# A nanobody against VIN3-like protein 2

The target is VIN3-like protein 2 from *Arabidopsis thaliana*.

Target sequence: GGTESGLEHCVKIIRQLECSGHIDKNFAQDFLTWYSLRATSQEIRVVKDFIDTFIDDPMALAEQLIDTFDDRVSIKR

Starting nanobody, numbered sequentially along the chain: QVQLVESGGGLVQAGGSLRLSCAASGRTDSTDWMGWFRQAPGKEREFVAAILWSSGYTYYADSVKGRFTISRDNAKNTVYLQMNSLKPEDTAVYYCAANIIGDSGYDEAYIKFYWGQGTQVTVSS

Nothing here is measured: all structures and effects on binding are computed predictions.

## 1. Asn99→Asp

The variant Asn99→Asp shows a predicted loss in affinity. In the binder's CDR3 loop, Asn99 only grazes target Thr33, yet with Asp the complex cannot be modelled reliably. The two side chains are similar in shape, so the new negative charge is the likely difficulty. The starting design remains the parent sequence.

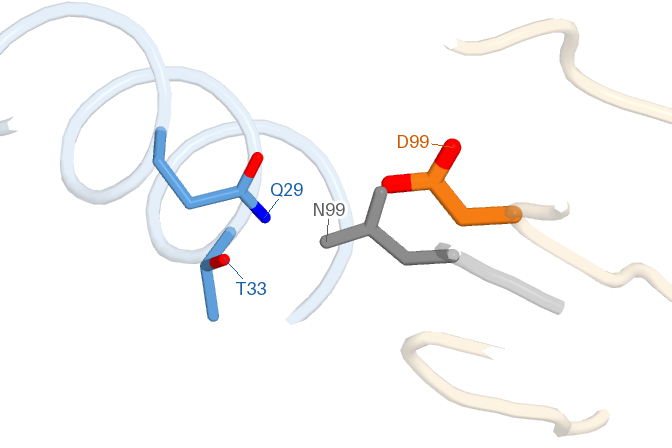
Asn99→Asp, with the old side chain in gray, the new one in orange, and target Gln29 and Thr33 in blue. Here and below, any dashes link polar atoms that lie close in one sampled model; a bond that most other predictions lack is treated as absent in the text.

## 2. Glu108→Met, Ile111→Phe and Phe113→Leu

Together, Glu108→Met, Ile111→Phe and Phe113→Leu are predicted to outperform the parent sequence. All lie in CDR3. Position 108 has no lasting contact before or after. Ile111 rests against target Ala28, Gln29 and Leu32, whereas the larger Phe reaches Val11, Leu32 and Thr33. Position 113 shifts from target Val11 to Leu7.

The new pair may fit this nonpolar helical surface better, although no single change can be credited. All three are carried forward.

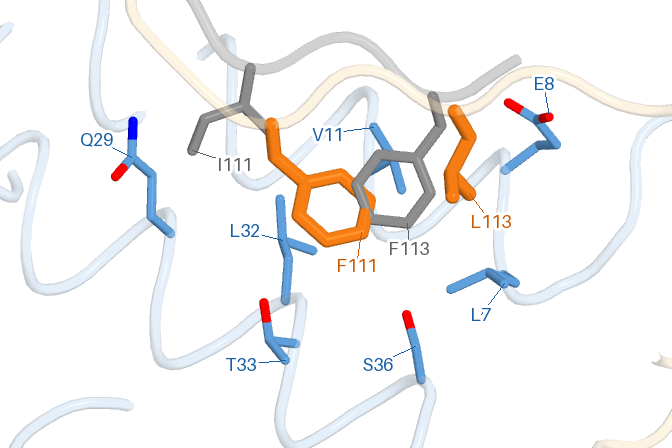
Ile111→Phe and Phe113→Leu, with target residues including Leu7, Val11, Leu32 and Thr33.

## 3. Ser55→Glu, Asn99→Thr and Tyr110→Glu

For Ser55→Glu, Asn99→Thr and Tyr110→Glu, the prediction is a severe impairment. In the parent sequence, Ser55 of CDR2 and Asn99 only brush the target, while Tyr110 of CDR3 lies against target Arg15 and hydrogen-bonds to it. The variant finds no convincing placement. Losing the aromatic ring may contribute, but the effects cannot be separated.

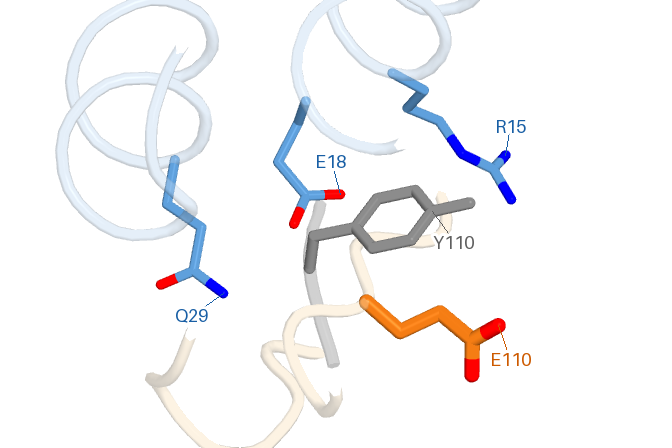
Tyr110→Glu, overlaid on the parent pose beside target Arg15, Glu18 and Gln29.

## 4. Leu113→Lys

With Leu113→Lys, the binder is expected to hold the target far more loosely. Leu113 touches target Leu7, and the variant has no dependable binding mode. Both Phe and Leu find nonpolar partners here, whereas Lys would probably have to shed water from its charged tip with little in return.

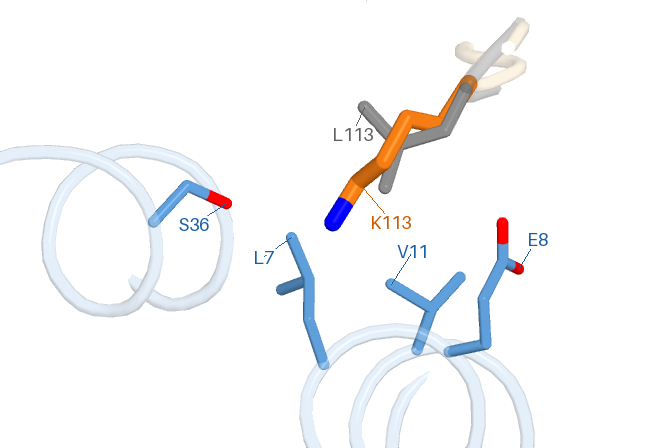
Leu113→Lys, overlaid on the parent pose near target Leu7, Glu8 and Val11.

## 5. Leu52→Met

Leu52→Met alters CDR2, and the modelled grip tightens. Leu52 contacts target Ile75, while Met lies against Arg77. Two hydrogen bonds to the target backbone also appear, from binder Ser55 to Arg77 and from binder Tyr59 to Lys76. The flexible, unbranched Met may let CDR2 settle more closely along this target loop. The change joins the parent sequence.

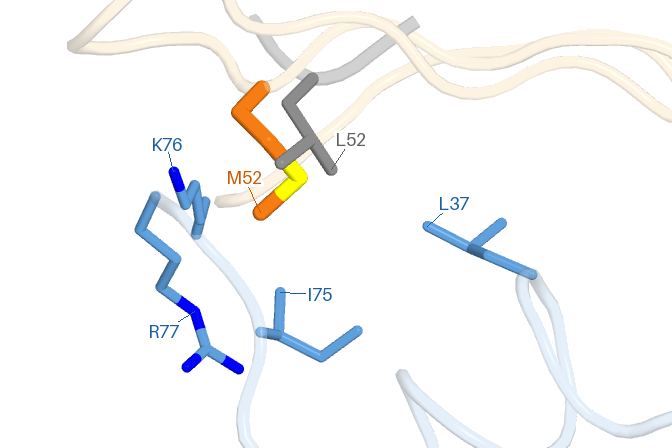
Leu52→Met, with target Leu37, Ile75, Lys76 and Arg77.

## 6. Ser54→Asp, Asn99→Ile and Met108→Glu

In the model, Ser54→Asp, Asn99→Ile and Met108→Glu appear to leave the nanobody much worse at binding. In the current parent sequence, Ser54 hydrogen-bonds to the backbone of target Arg77, Asn99 hydrogen-bonds to target Gln29, and Met108 touches target Cys19. The changes could disturb all three interactions, but without a trustworthy structure the cause remains open.

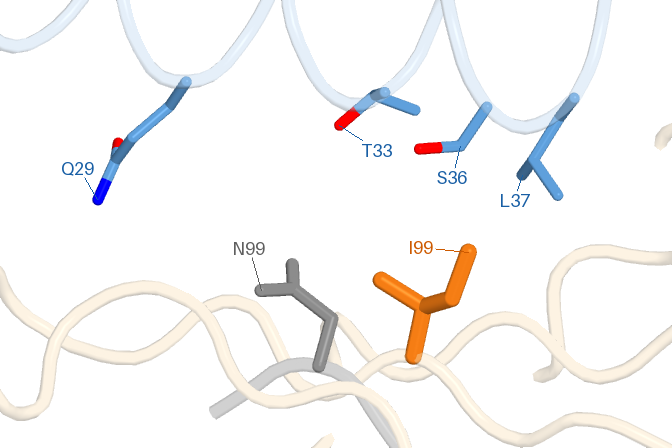
Asn99→Ile, with target Gln29, Thr33, Ser36 and Leu37.

## 7. Leu113→Lys

Leu113→Lys, now made alongside Met52, gives a large computed loss in affinity. Leu113 still rests on target Leu7, and the Lys variant again cannot be placed with confidence. The added CDR2 contacts apparently do not offset a charge at this nonpolar site.

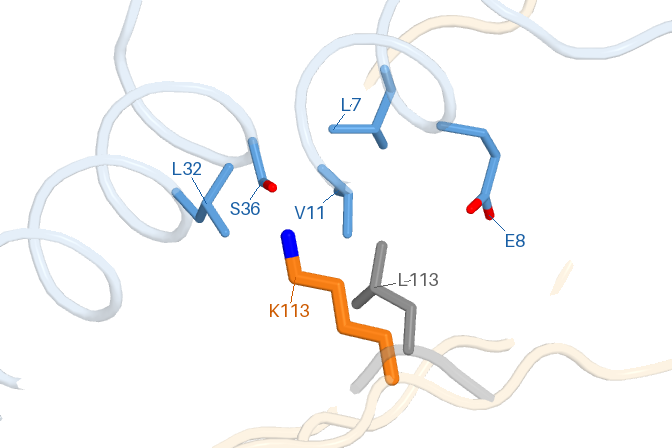
Leu113→Lys, superimposed on the parent pose near target Leu7, Val11 and Leu32.

## 8. Ser55→Asp

Ser55→Asp roughly matches the parent sequence in predicted binding. Asp replaces a hydrogen bond to the backbone of target Arg77 with a salt bridge to its side chain, and the backbone of binder Phe111 gains a hydrogen bond to target Arg15. Meanwhile binder Asp32 loses its own salt bridge and packing with Arg77, and its hydrogen bond to target Gln29.

The two acids seem to compete for one arginine, so gains and losses may cancel. Ser55 is retained.

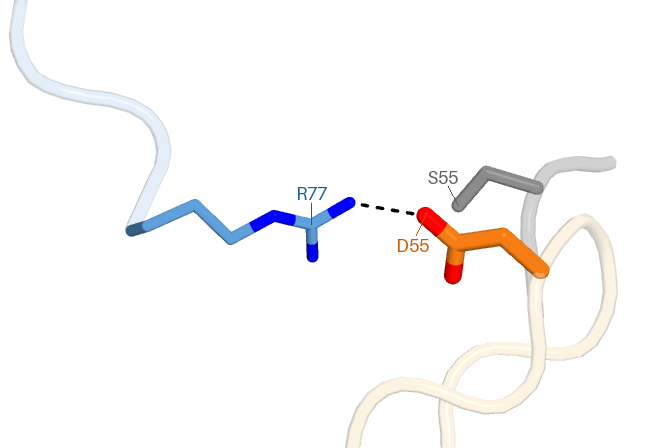
Ser55→Asp beside target Arg77.

## 9. Asp32→Tyr, Ser54→Glu and Asn99→Tyr

The expected result of Asp32→Tyr, Ser54→Glu and Asn99→Tyr is a major impairment. Asp32 in CDR1, Ser54 and Asn99 together supply polar contacts to target Gln29 and Arg77, and no credible complex emerges once they are replaced. Losing the Asp32 salt bridge and accommodating two bulky rings are both plausible costs.

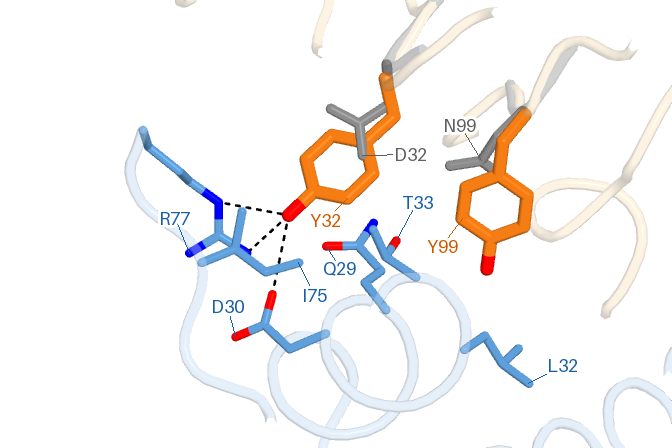
Asp32→Tyr and Asn99→Tyr, with target residues including Gln29, Thr33 and Arg77.

## 10. Ala50→Leu, Asn99→Pro and Tyr110→Phe

Carrying Ala50→Leu, Asn99→Pro and Tyr110→Phe, the nanobody is predicted to bind much more weakly. The original residues contact target Leu37, Gln29 and Lys25, respectively, and the variant's placement is uncertain. Leu may crowd a space suited to Ala, and Pro may distort CDR3, but neither effect is isolated.

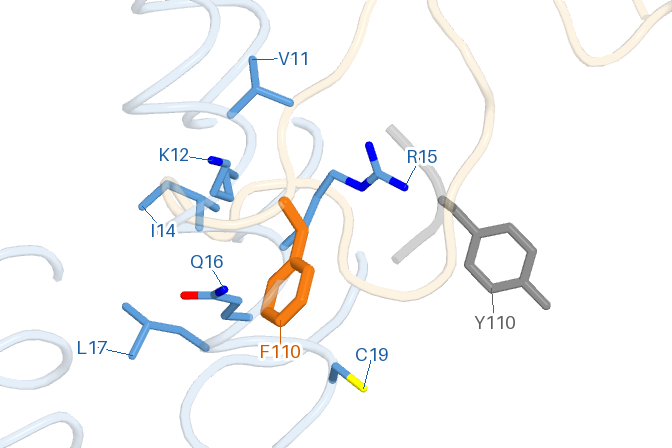
Tyr110→Phe, overlaid on the parent pose near target Val11, Ile14, Arg15 and Cys19.

## 11. Ser55→Thr, Tyr57→Asp and Asn99→Gly

The binder takes on Ser55→Thr, Tyr57→Asp and Asn99→Gly, and its computed grip loosens sharply. Thr55 merely skims target Lys76, where Ser had bonded to the Arg77 backbone. Asp57 gives up the contact with Lys76, and Gly99 the hydrogen bond to target Gln29.

Binder Asp32 and Met52 also stop packing against Arg77, and Asp32 moves its hydrogen bond from Gln29 to target Thr33. The pattern suggests a broad weakening along the target loop.

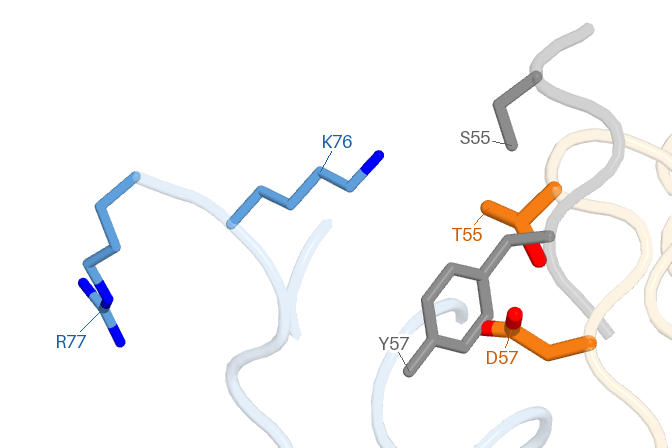
Ser55→Thr and Tyr57→Asp beside target Lys76 and Arg77.

## 12. Phe111→Asn

As modelled, Phe111→Asn makes the nanobody a far poorer binder. Phe111 lies across target Val11, Gln29 and Leu32, while the Asn variant has no well-defined bound position. A short polar amide presumably cannot cover this largely hydrophobic patch as Ile or Phe can.

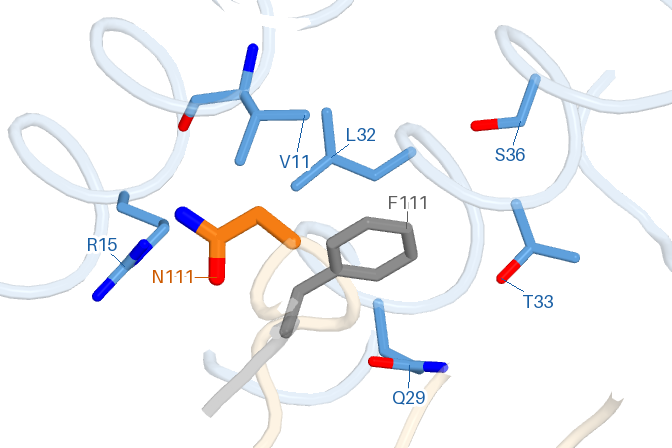
Phe111→Asn, superimposed on the parent pose near target Val11, Gln29 and Leu32.

## 13. Ile100→Thr

The variant Ile100→Thr brings a predicted gain in affinity. Neither residue at this CDR3 position keeps contact with the target. Elsewhere, binder Asn99 and Phe111 lose their contacts with target Gln29, and Asp32 loses its packing against target Arg77 while keeping the salt bridge. The contacts do not explain the gain, though an effect on loop shape is possible. Thr100 is carried forward.

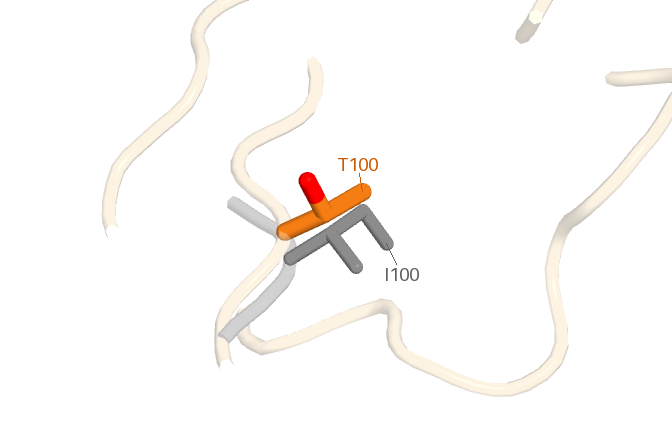
Ile100→Thr, with no target residue near enough to be drawn.

## 14. Tyr57→Gly

Tyr57→Gly falls far below the parent sequence in predicted binding. Removing this CDR2 ring ends its contact with target Lys76. Binder Tyr59 also loses its packing against target Ile75 and its hydrogen bond to the Lys76 backbone. Tyr57 probably both cushions the lysine's hydrocarbon stem and supports neighbouring contacts, which would also fit the earlier variant containing Asp57.

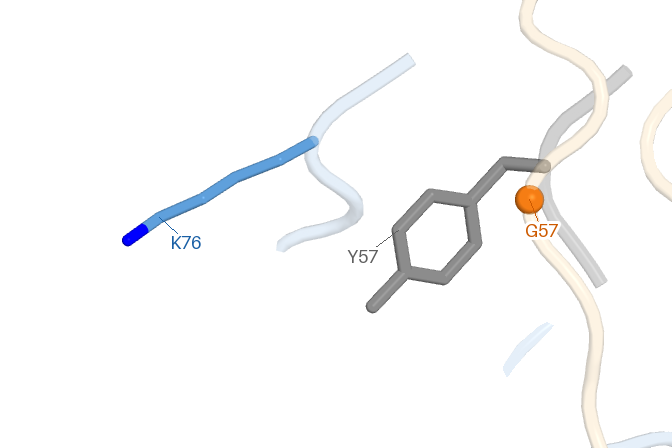
Tyr57→Gly beside target Lys76.

## 15. Tyr110→Phe

Tyr110→Phe on its own is predicted to make little difference. Tyr contacts target Glu18, Lys25 and Ala28, while Phe contacts Arg15, Lys25, Ala28 and Gln29. The hydroxyl thus seems dispensable, which points toward the other two changes as the source of the loss in variant 10. The parent sequence keeps Tyr110.

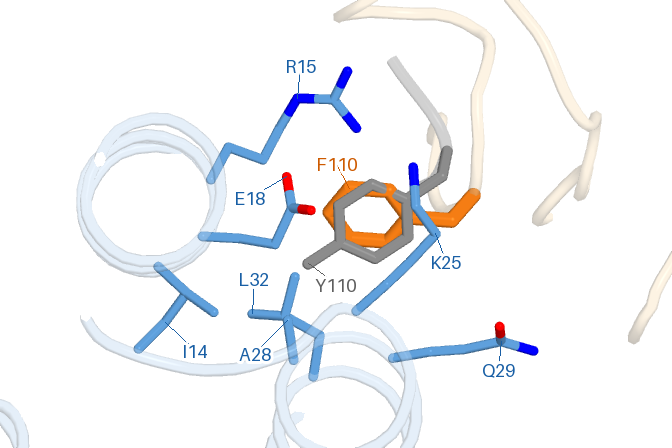
Tyr110→Phe, with target residues including Arg15, Glu18, Lys25, Ala28 and Gln29.

## 16. Phe111→Asp

With Phe111→Asp, binding is expected to be far looser. Phe111 covers target Val11 and Leu32, and no reliable complex is found with Asp. As with Asn, nonpolar surface is lost, and burying a carboxylate would probably add a further cost. The change is not kept.

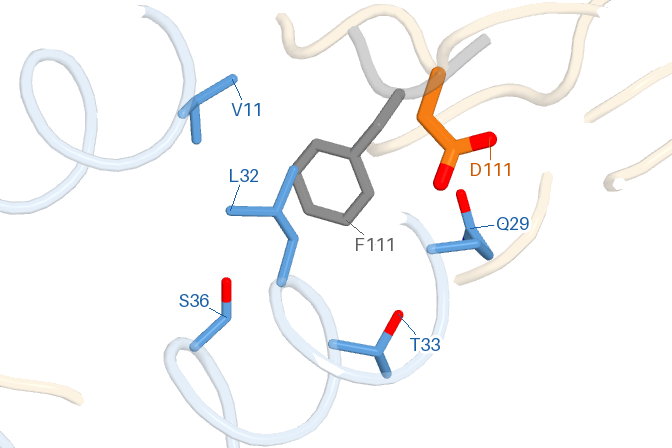
Phe111→Asp, overlaid on the parent pose near target Val11, Leu32 and Thr33.

## The final design

The best design is variant 13, which carries Leu52→Met, Ile100→Thr, Glu108→Met, Ile111→Phe and Phe113→Leu. It is predicted to bind far better than the starting nanobody, and its interface is modelled with moderate confidence.

Final sequence: QVQLVESGGGLVQAGGSLRLSCAASGRTDSTDWMGWFRQAPGKEREFVAAIMWSSGYTYYADSVKGRFTISRDNAKNTVYLQMNSLKPEDTAVYYCAANTIGDSGYDMAYFKLYWGQGTQVTVSS

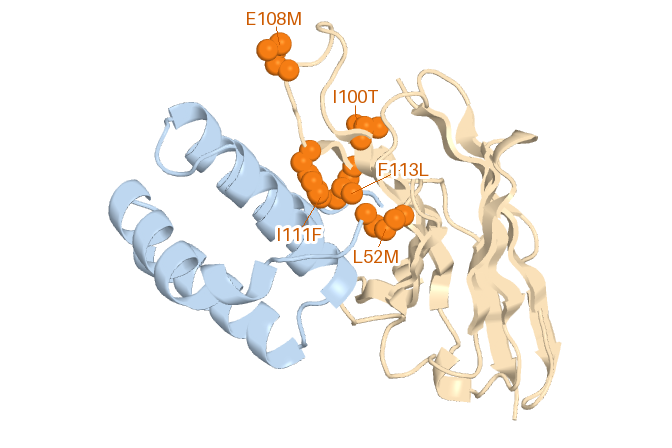
The final complex, with the target in pale blue, the binder in pale orange and the changed side chains as orange spheres.

## What the target asks of a binder

Against target Leu7, Val11 and Leu32, the predictions favor nonpolar side chains, here binder Phe111 and Leu113. At nearby binder position 110, Tyr and Phe serve about equally. Binder Phe37 and Trp115 also cover target Leu7, while Trp33, Phe47, Ala50 and Tyr59 surround target Leu37, although none of these is varied alone.

Along the target loop from Ile75 to Arg77, the favored binder has a flexible Met52, an aromatic Tyr57, and hydrogen bonds from Ser55 and Tyr59 to the target backbone. Binder Asp32 already pairs with Arg77, and a second acid at 55 brings no predicted benefit. At position 100, which makes no lasting contact, Thr is preferred to Ile.

The predictions argue against Asn or Asp at binder position 111, Lys at 113, and stripping the side chain from 57. They also favor keeping Asn99: every variant that replaces it fares worse, though only Asp is tried in isolation.